Biochemist: The target is a DUF2577 family protein from Lactococcus: MMKARGGSEQDYSDEVLGTVLSVSPLQIWIDAKQILTEDFLELSALVQENKIHVSLPVSSGGKAEGEITLWRGLQDGDTVRMLRVQKGQRFIVLERT

The starting nanobody, numbered sequentially along its chain, is: QVQLQESGGGLVQAGGSLRLSCAASGSLSGMNHVGWYRQAPGKEREFVAGIFKSGNTKYADSVKGRFTISRDNDTVYLQMNSLKPEDTAVYYCAALEVISDSPDGLELYWGQGTQVTVSS

Predicted structure:
Amino acid sequence: MMKARGGSEQDYSDEVLGTVLSVSPLQIWIDAKQILTEDFLELSALVQENKIHVSLPVSSGGKAEGEITLWRGLQDGDTVRMLRVQKGQRFIVLERT
Amino acid sequence: QVQLQESGGGLVQAGGSLRLSCAASGSLSGMNHVGWYRQAPGKEREFVAGIFKSGNTKYADSVKGRFTISRDNDTVYLQMNSLKPEDTAVYYCAALEVISDSPDGLELYWGQGTQVTVSS
């Protein structure tokens, strides 16, 4: 199919919503009776646990140290927004919704 | 194969409570998801509350704080408090089991539904 303004339907990316059924193994329920497994999925950084290490000075002259969780990873029951790419062969899990 | 049967629906005034039950013909312990969905006239079926394999519970925003889902081995419950007219719908029990890793490798079981009507 000649690509005029965005190519064929197969070349487009589109949004797909899903529900996490399991995180190990990773299984995401999409429309009707379909699931996506790890071979079809790629997780963005926004859905993978992110922790940072901090060290802050305190008024007494010492410092407070620890970890801060910026966001948690996926859990069963989460809904996610995904981008379908590569003619439906790969789905990028963008964010929890 | 699992058969689901809802009960506990009926007519209730706004502000009232109802407790729905869903009896399963077998164990629900292997299900990836059990939950409640509802459908009002002229609208699509929507998620209400669910329990997932890890034990996590999830609720639609519209019912959060008012509804509580729970379960036994073969029964799923929905406690509905502070009911509003907009909660009027047929409520369906559902159970979902992943049986293989192929694209159509899940089974989704539905009950027949129970009517909940909330009058003002």

Structural biologist: Every structure and every effect on binding here comes from computation rather than measurement.

Biochemist: What happens with valine in place of the nanobody's His33, in CDR1, and tyrosine in place of Asn56, in CDR2?

Structural biologist: Predicted binding is sharply reduced, and no reliable complex emerges. His33 only grazes the target's Leu21 and Trp29, while Asn56 hydrogen-bonds to the backbone of its Asp76. A bulky ring may be unable to replace that short amide, though either substitution could be responsible.

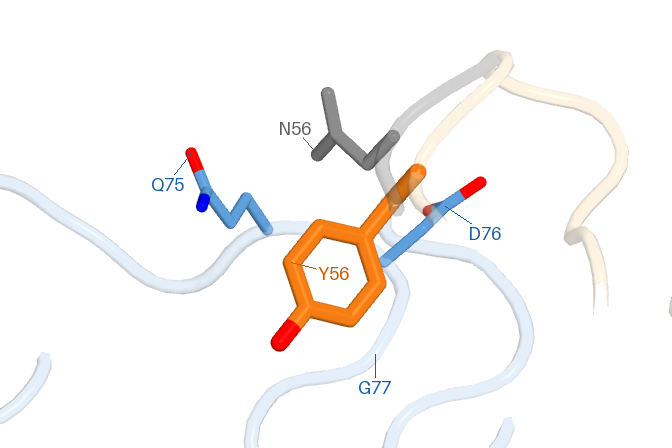
Tyrosine in place of Asn56 near the target's Gln75, Asp76 and Gly77, with the old side chain gray, the new one orange and target residues blue. Throughout, dashed lines are the polar contacts of just the one model drawn; some don't hold up in repeat predictions, and the text doesn't count them.

Biochemist: And tyrosine in place of both Phe52, in CDR2, and Asp104, in CDR3?

Structural biologist: The modelled interface improves. Tyr52 keeps phenylalanine's packing against the target's Thr19, Leu21, Asp76 and Gly77. Asp104 only skims the target's Lys33, whereas Tyr104 rests on Gln34, and the binder's Asn56 gains another hydrogen bond to Asp76. Adding one ring while preserving the other plausibly helps. The pair becomes part of the working design.

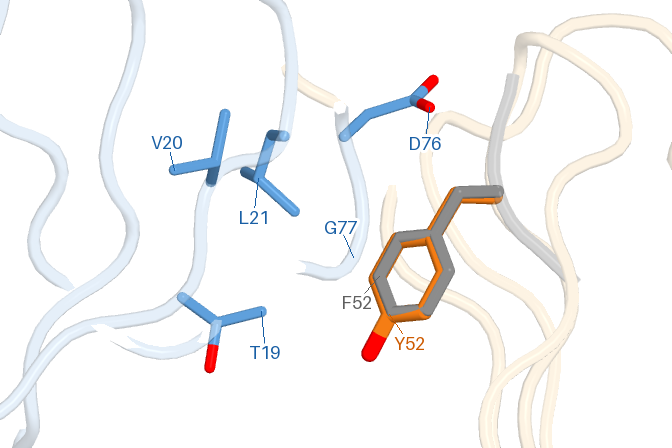
Tyrosine in place of Phe52, with the target's Thr19, Val20, Leu21, Asp76 and Gly77.

Biochemist: What about isoleucine in place of Lys58, in CDR2, with threonine in place of Pro103, in CDR3?

Structural biologist: That scores below the working design. Lys58 forms a salt bridge with the target's Asp78, despite the like charge of nearby Arg72; isoleucine retains only the packing on Gly77. Thr103 preserves proline's backbone hydrogen bond to the target's Ile35 and adds contact with Gln34, but Asn56 loses its extra bond. The missing salt bridge is a likely cost.

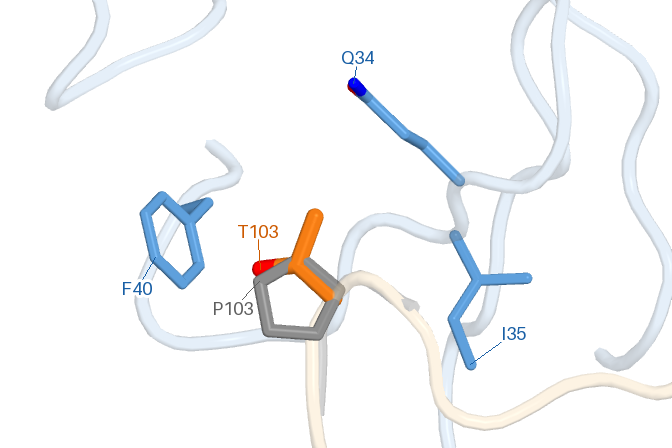
Threonine in place of Pro103, with the target's Gln34, Ile35 and Phe40.

Biochemist: Suppose we put phenylalanine in place of His33 and glycine in place of Ser100, in CDR3?

Structural biologist: Predicted affinity decreases steeply, with no trustworthy pose. In the working design, His33 packs against the target's Trp29, and Ser100 brushes Ile35. Phenylalanine removes histidine's polar nitrogens and glycine may loosen the loop, but their effects cannot be separated.

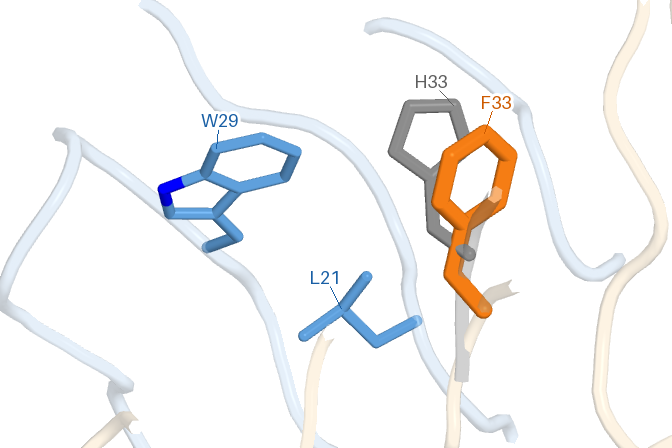
Phenylalanine in place of His33, beside the target's Leu21 and Trp29.

Biochemist: How about aspartate in place of Asn56 and valine in place of Leu106, in CDR3?

Structural biologist: The modelled interface deteriorates badly. Asn56's hydrogen bonds to the target's Asp76 give way to two neighbouring negative charges, which probably repel. The shorter Val106 still packs on the target's Lys33 and Ile35 and gains a backbone bond to Lys33, but no longer reaches Gln34. Pro103's backbone bond to Ile35 also disappears.

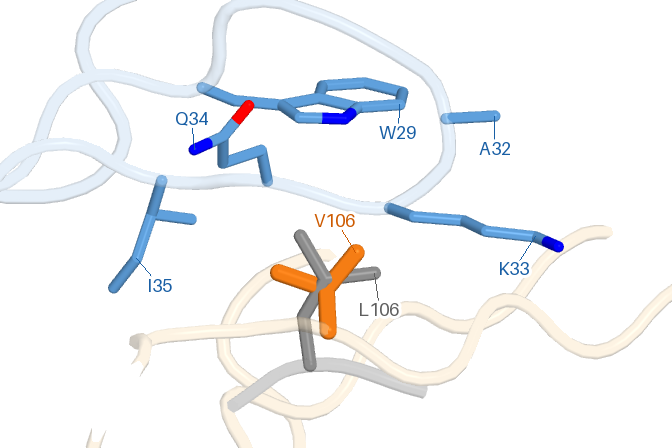
Valine in place of Leu106, with the target's Trp29, Ala32, Lys33, Gln34 and Ile35.

Biochemist: Within CDR3, what do isoleucine in place of Val98 and aspartate in place of Leu108 do?

Structural biologist: This variant outperforms the working design in silico and replaces it. Valine packs only on the target's Ile35; isoleucine, one carbon larger, also reaches Leu21 and Gln27. Leu108 hardly meets the target's Trp29, whereas Asp108 makes a salt bridge with Lys33. Elsewhere, the binder's Asn32 gains a hydrogen bond to Leu21's backbone, its Lys53 backbone bonds to Asp76, and its Leu106 trades Gln34 for Trp29. Fuller packing and complementary charge could both contribute.

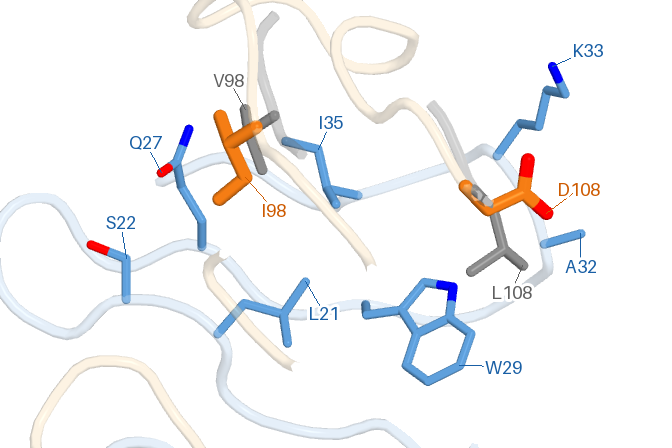
Isoleucine in place of Val98 and aspartate in place of Leu108, with the target's Leu21, Ser22, Gln27, Trp29, Ala32, Lys33 and Ile35.

Biochemist: And in CDR2, arginine in place of Lys53 with tyrosine in place of Ser54?

Structural biologist: Predicted binding is greatly reduced, and the nanobody cannot be placed with confidence. Both original residues hydrogen-bond to the target's Asp76 through their backbones, and Ser54 adds its hydroxyl. Arginine could in principle keep a backbone bond, so I suspect tyrosine crowds this turn, but that is an inference.

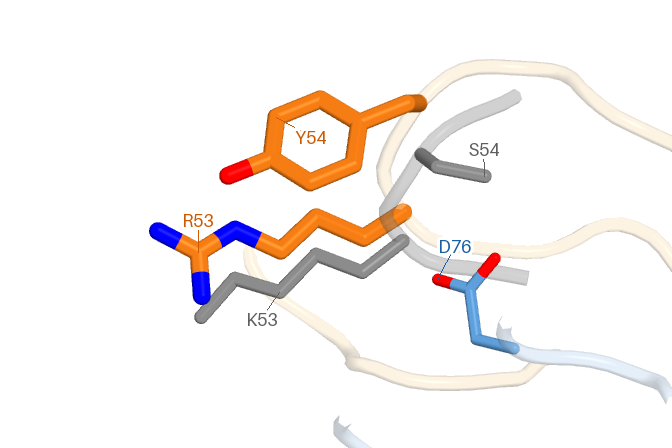
Arginine in place of Lys53 and tyrosine in place of Ser54, laid onto the earlier design's pose by the target's Asp76.

Biochemist: What about histidine in place of Ser54, with aspartate in place of Ser100?

Structural biologist: Predicted affinity decreases. His54 still hydrogen-bonds to the target's Asp76, but the backbone bonds from binder positions 53 and 54 vanish, along with one bond from Asn56. Asp100, like serine, stays marginal, near the target's Gln27. A larger side chain at 54 seems to disturb the surrounding network even when it can donate a bond.

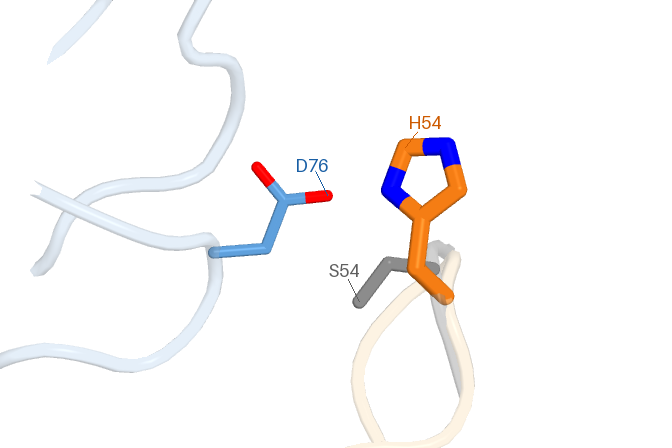
Histidine in place of Ser54, next to the target's Asp76.

Biochemist: Then alanine in place of Ser54, with isoleucine in place of Asp101, in CDR3?

Structural biologist: It scores far below the working design and yields no dependable pose. Alanine is small but lacks the hydroxyl that bonds to the target's Asp76. Isoleucine puts a hydrophobic group where Asp101 lightly touches the target's polar Gln27 and Thr37. Position 54 may need both smallness and a donor, although it never changes alone.

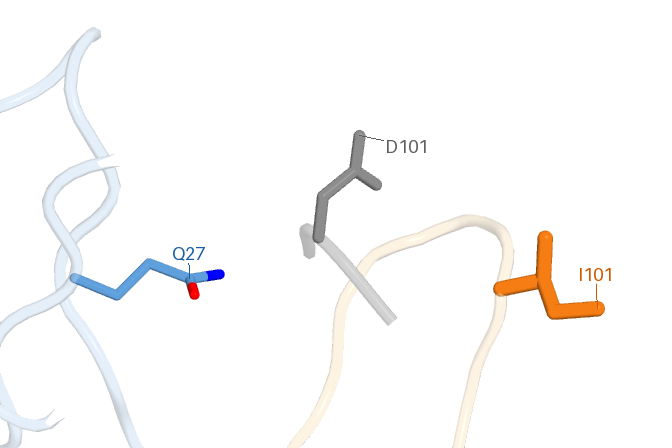
Isoleucine in place of Asp101, laid onto the earlier design's pose near the target's Gln27.

Biochemist: How does isoleucine in place of Tyr52 fare with glycine in place of Ser102, in CDR3?

Structural biologist: It underperforms heavily in silico, leaving the binding geometry uncertain. Tyr52 spans the target's Thr19, Leu21, Asp76 and Gly77, a surface that a branched side chain may cover less well than a flat ring. Ser102 only skirts the target's Ile35 and Thr37, though glycine could alter the loop.

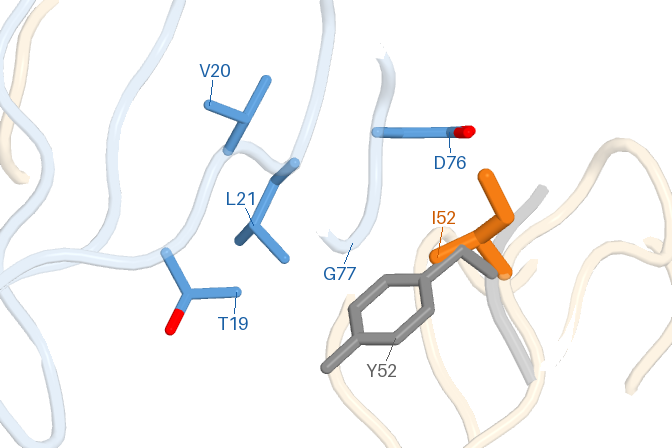
Isoleucine in place of Tyr52, laid onto the earlier design's pose with the target's Thr19, Val20, Leu21, Asp76 and Gly77.

Biochemist: And asparagine in place of Lys58, with valine back in place of Ile98?

Structural biologist: The modelled interface deteriorates substantially. Asn58 loses the salt bridge to the target's Asp78 and scarcely reaches Gly77. Val98 holds the target's Gln27 and Ile35 but lets go of Leu21. Backbone-mediated bonds involving the binder's Asn32, Lys53 and Ser54 go too. That fits a role for both lysine's charge and isoleucine's reach.

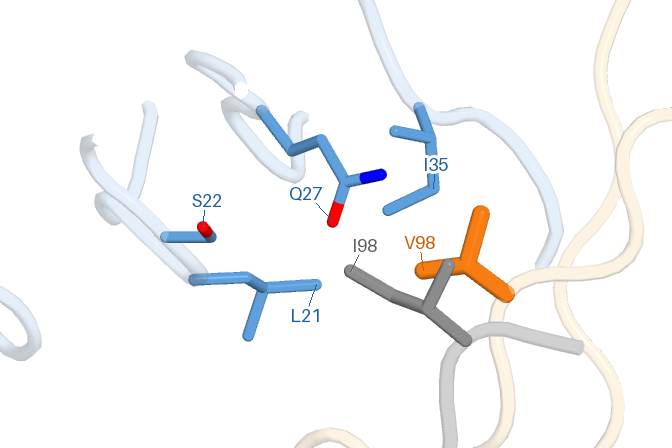
Valine in place of Ile98, with the target's Leu21, Ser22, Gln27 and Ile35.

Biochemist: What of proline in place of Leu96, in CDR3, and tryptophan in place of Ile98?

Structural biologist: Predicted affinity decreases drastically, and no credible complex forms in the model. Leu96 packs on the target's Leu21 and Trp29, with Ile98 covering the adjoining strand surface. Proline could distort the base of CDR3, and tryptophan may be too large for isoleucine's space.

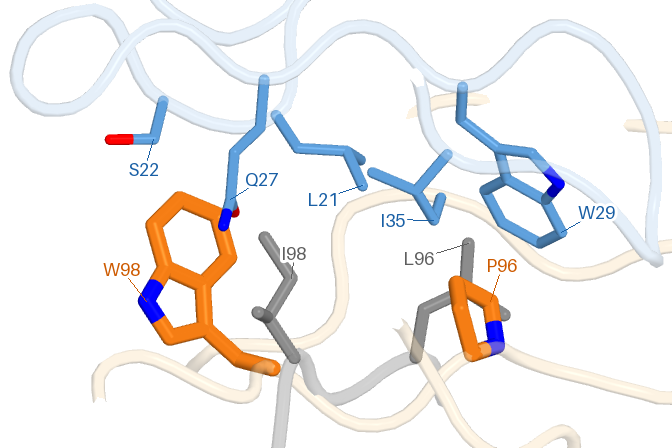
Proline in place of Leu96 and tryptophan in place of Ile98, with the target's Leu21, Ser22, Gln27, Trp29 and Ile35.

Biochemist: Suppose we use phenylalanine in place of Tyr104 and tyrosine in place of Leu106?

Structural biologist: That scores well below the working design. Phe104 only glances off the target's Lys33 and Gln34, whereas tyrosine packs on Gln34. Tyr106 keeps the target's Lys33 and Ile35 but loses Trp29. The bonds from the binder's Asn32 and Lys53 disappear, as does Asp108's packing on Lys33, suggesting that the nanobody sits less snugly.

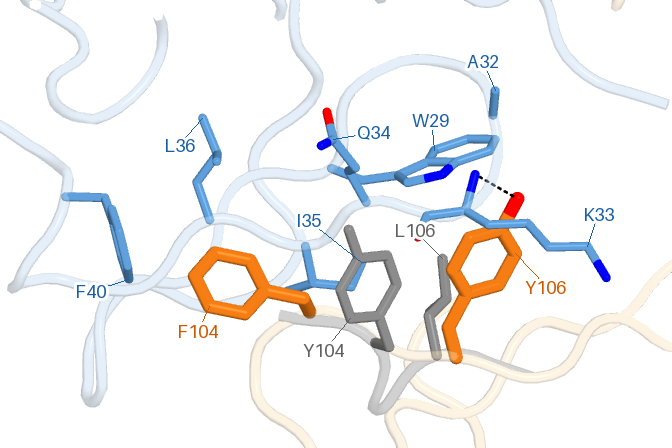
Phenylalanine in place of Tyr104 and tyrosine in place of Leu106, with the target's Trp29, Ala32, Lys33, Gln34, Ile35, Leu36 and Phe40.

Biochemist: What about leucine in place of Asn32, in CDR1, with arginine in place of Lys53?

Structural biologist: Predicted binding is strongly reduced, without a reliable pose. Leucine's side chain cannot reproduce Asn32's hydrogen bond to the backbone of the target's Leu21. Lys53 bonds to the target's Asp76 through its main chain, yet both variants containing Arg53 lose a convincing pose, so arginine may share the blame.

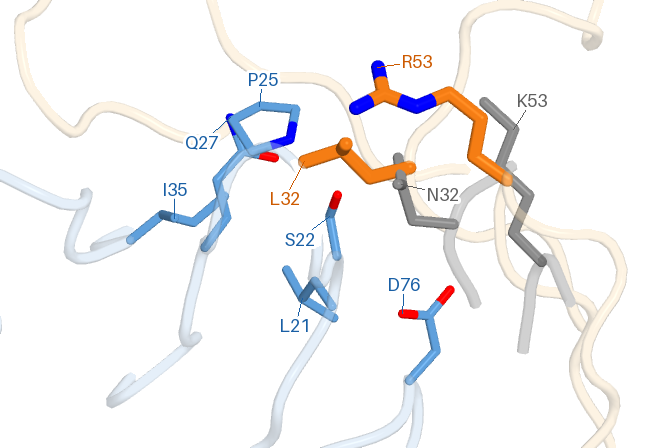
Leucine in place of Asn32 and arginine in place of Lys53, with the target's Leu21, Ser22, Pro25, Gln27, Ile35 and Asp76.

Biochemist: And arginine in place of Tyr52, with serine in place of Asp101?

Structural biologist: The variant underperforms by a wide margin in silico, and its placement is unresolved. Although the target's Asp76 is nearby, a flexible, charged arginine probably substitutes poorly for a ring lying on Leu21 and Gly77. Asp101 has only faint contacts to lose, so position 52 is the likelier cause.

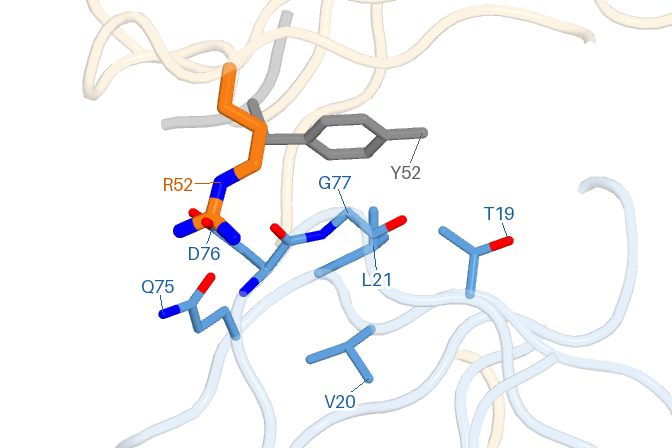
Arginine in place of Tyr52, laid onto the earlier design's pose with the target's Thr19, Val20, Leu21, Gln75, Asp76 and Gly77.

Biochemist: What comes of glutamate in place of Ser102 and aspartate in place of Glu107, both in CDR3?

Structural biologist: Predicted affinity decreases considerably. The original residues just brush the target, Ser102 at Ile35 and Thr37, and Glu107 at Lys33; neither replacement makes a lasting contact. The binder's Tyr104 gains packing on Thr37, but Asn32, Lys53 and Pro103 lose their hydrogen bonds. The local contacts do not explain so large an effect.

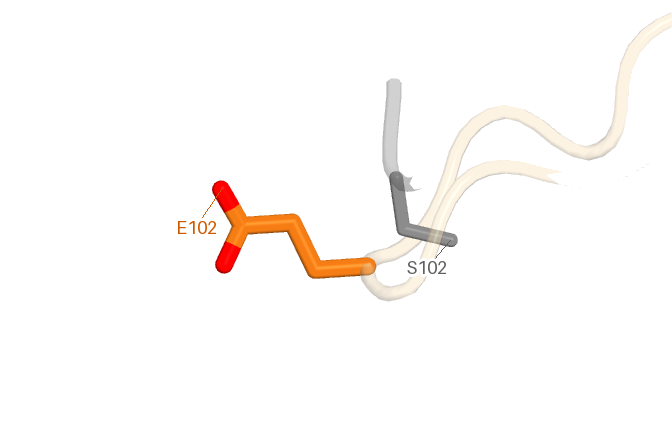
Glutamate in place of Ser102, with no target residue close enough to draw.

Biochemist: How about proline in place of Tyr52 and leucine in place of Ile98?

Structural biologist: Predicted binding is severely reduced, and no pose can be trusted. Proline removes the aromatic ring and constrains the CDR2 backbone, while leucine branches differently from isoleucine. Both positions pack on the target's Leu21, so that patch may suffer from two sides. Leucine's own effect remains unknown.

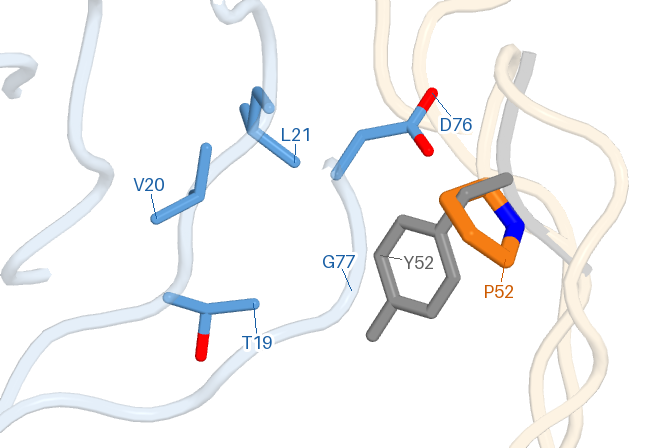
Proline in place of Tyr52, laid onto the earlier design's pose with the target's Thr19, Val20, Leu21, Asp76 and Gly77.

Biochemist: And arginine in place of Glu97, in CDR3, with asparagine in place of Asp101?

Structural biologist: The modelled interface improves, and both substitutions are kept. Where Asp101 only grazes the target's Gln27 and Thr37, the neutral Asn101 packs on Pro25 and hydrogen-bonds to Gln27, perhaps because an amide can donate as well as accept. Neither residue at binder position 97 makes steady contact, but the charge reversal could contribute indirectly.

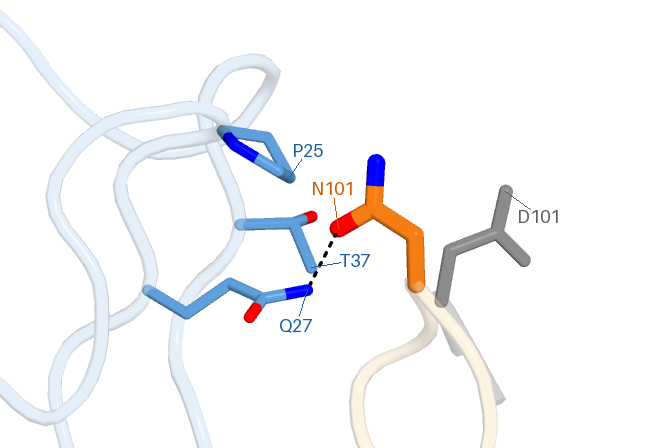
Asparagine in place of Asp101, with the target's Pro25, Gln27 and Thr37.

Biochemist: Which design comes out best overall?

Structural biologist: That one, which scores far above the start and has a confidently predicted interface. It carries Tyr52, Arg97, Ile98, Asn101, Tyr104 and Asp108: QVQLQESGGGLVQAGGSLRLSCAASGSLSGMNHVGWYRQAPGKEREFVAGIYKSGNTKYADSVKGRFTISRDNDTVYLQMNSLKPEDTAVYYCAALRIISNSPYGLEDYWGQGTQVTVSS

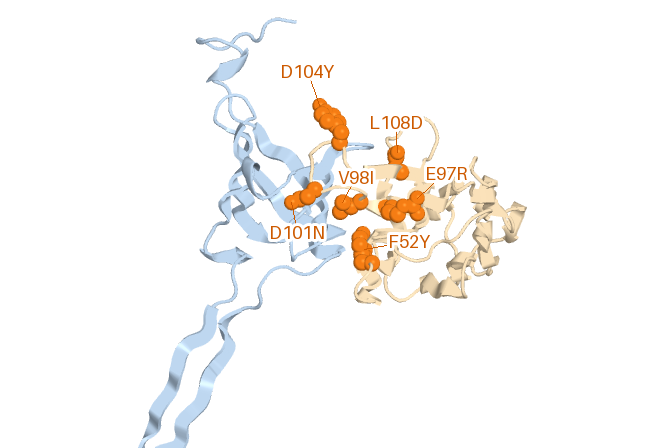
The whole final complex, with the target pale blue, the binder pale orange and the side chains that differ from the start as orange spheres.

Biochemist: So what does this target want from a binder?

Structural biologist: The predictions favor hydrophobic cover over the target's Leu21, Trp29 and Ile35, supplied by an aromatic ring at binder position 52, medium-sized aliphatics in Leu96, Ile98 and Leu106, and the framework's Tyr37. Around the target's Asp76 they favor small, neutral donors, Ser54 and Asn56, supported by Lys53's backbone. Two salt bridges flank this surface, from the binder's Lys58 to Asp78 and from its Asp108 to Lys33. The binder's Asn32 and Asn101 offer amides to Leu21's backbone and to Gln27, while Pro103 bonds to Ile35's backbone and packs on Phe40, and Tyr104 rests on Gln34.

They disfavor losing the ring at 52, bulk or negative charge facing Asp76, removing the charge at 58, and large rings at 98 or 106. Because the substitutions come in pairs, each individual preference remains an inference.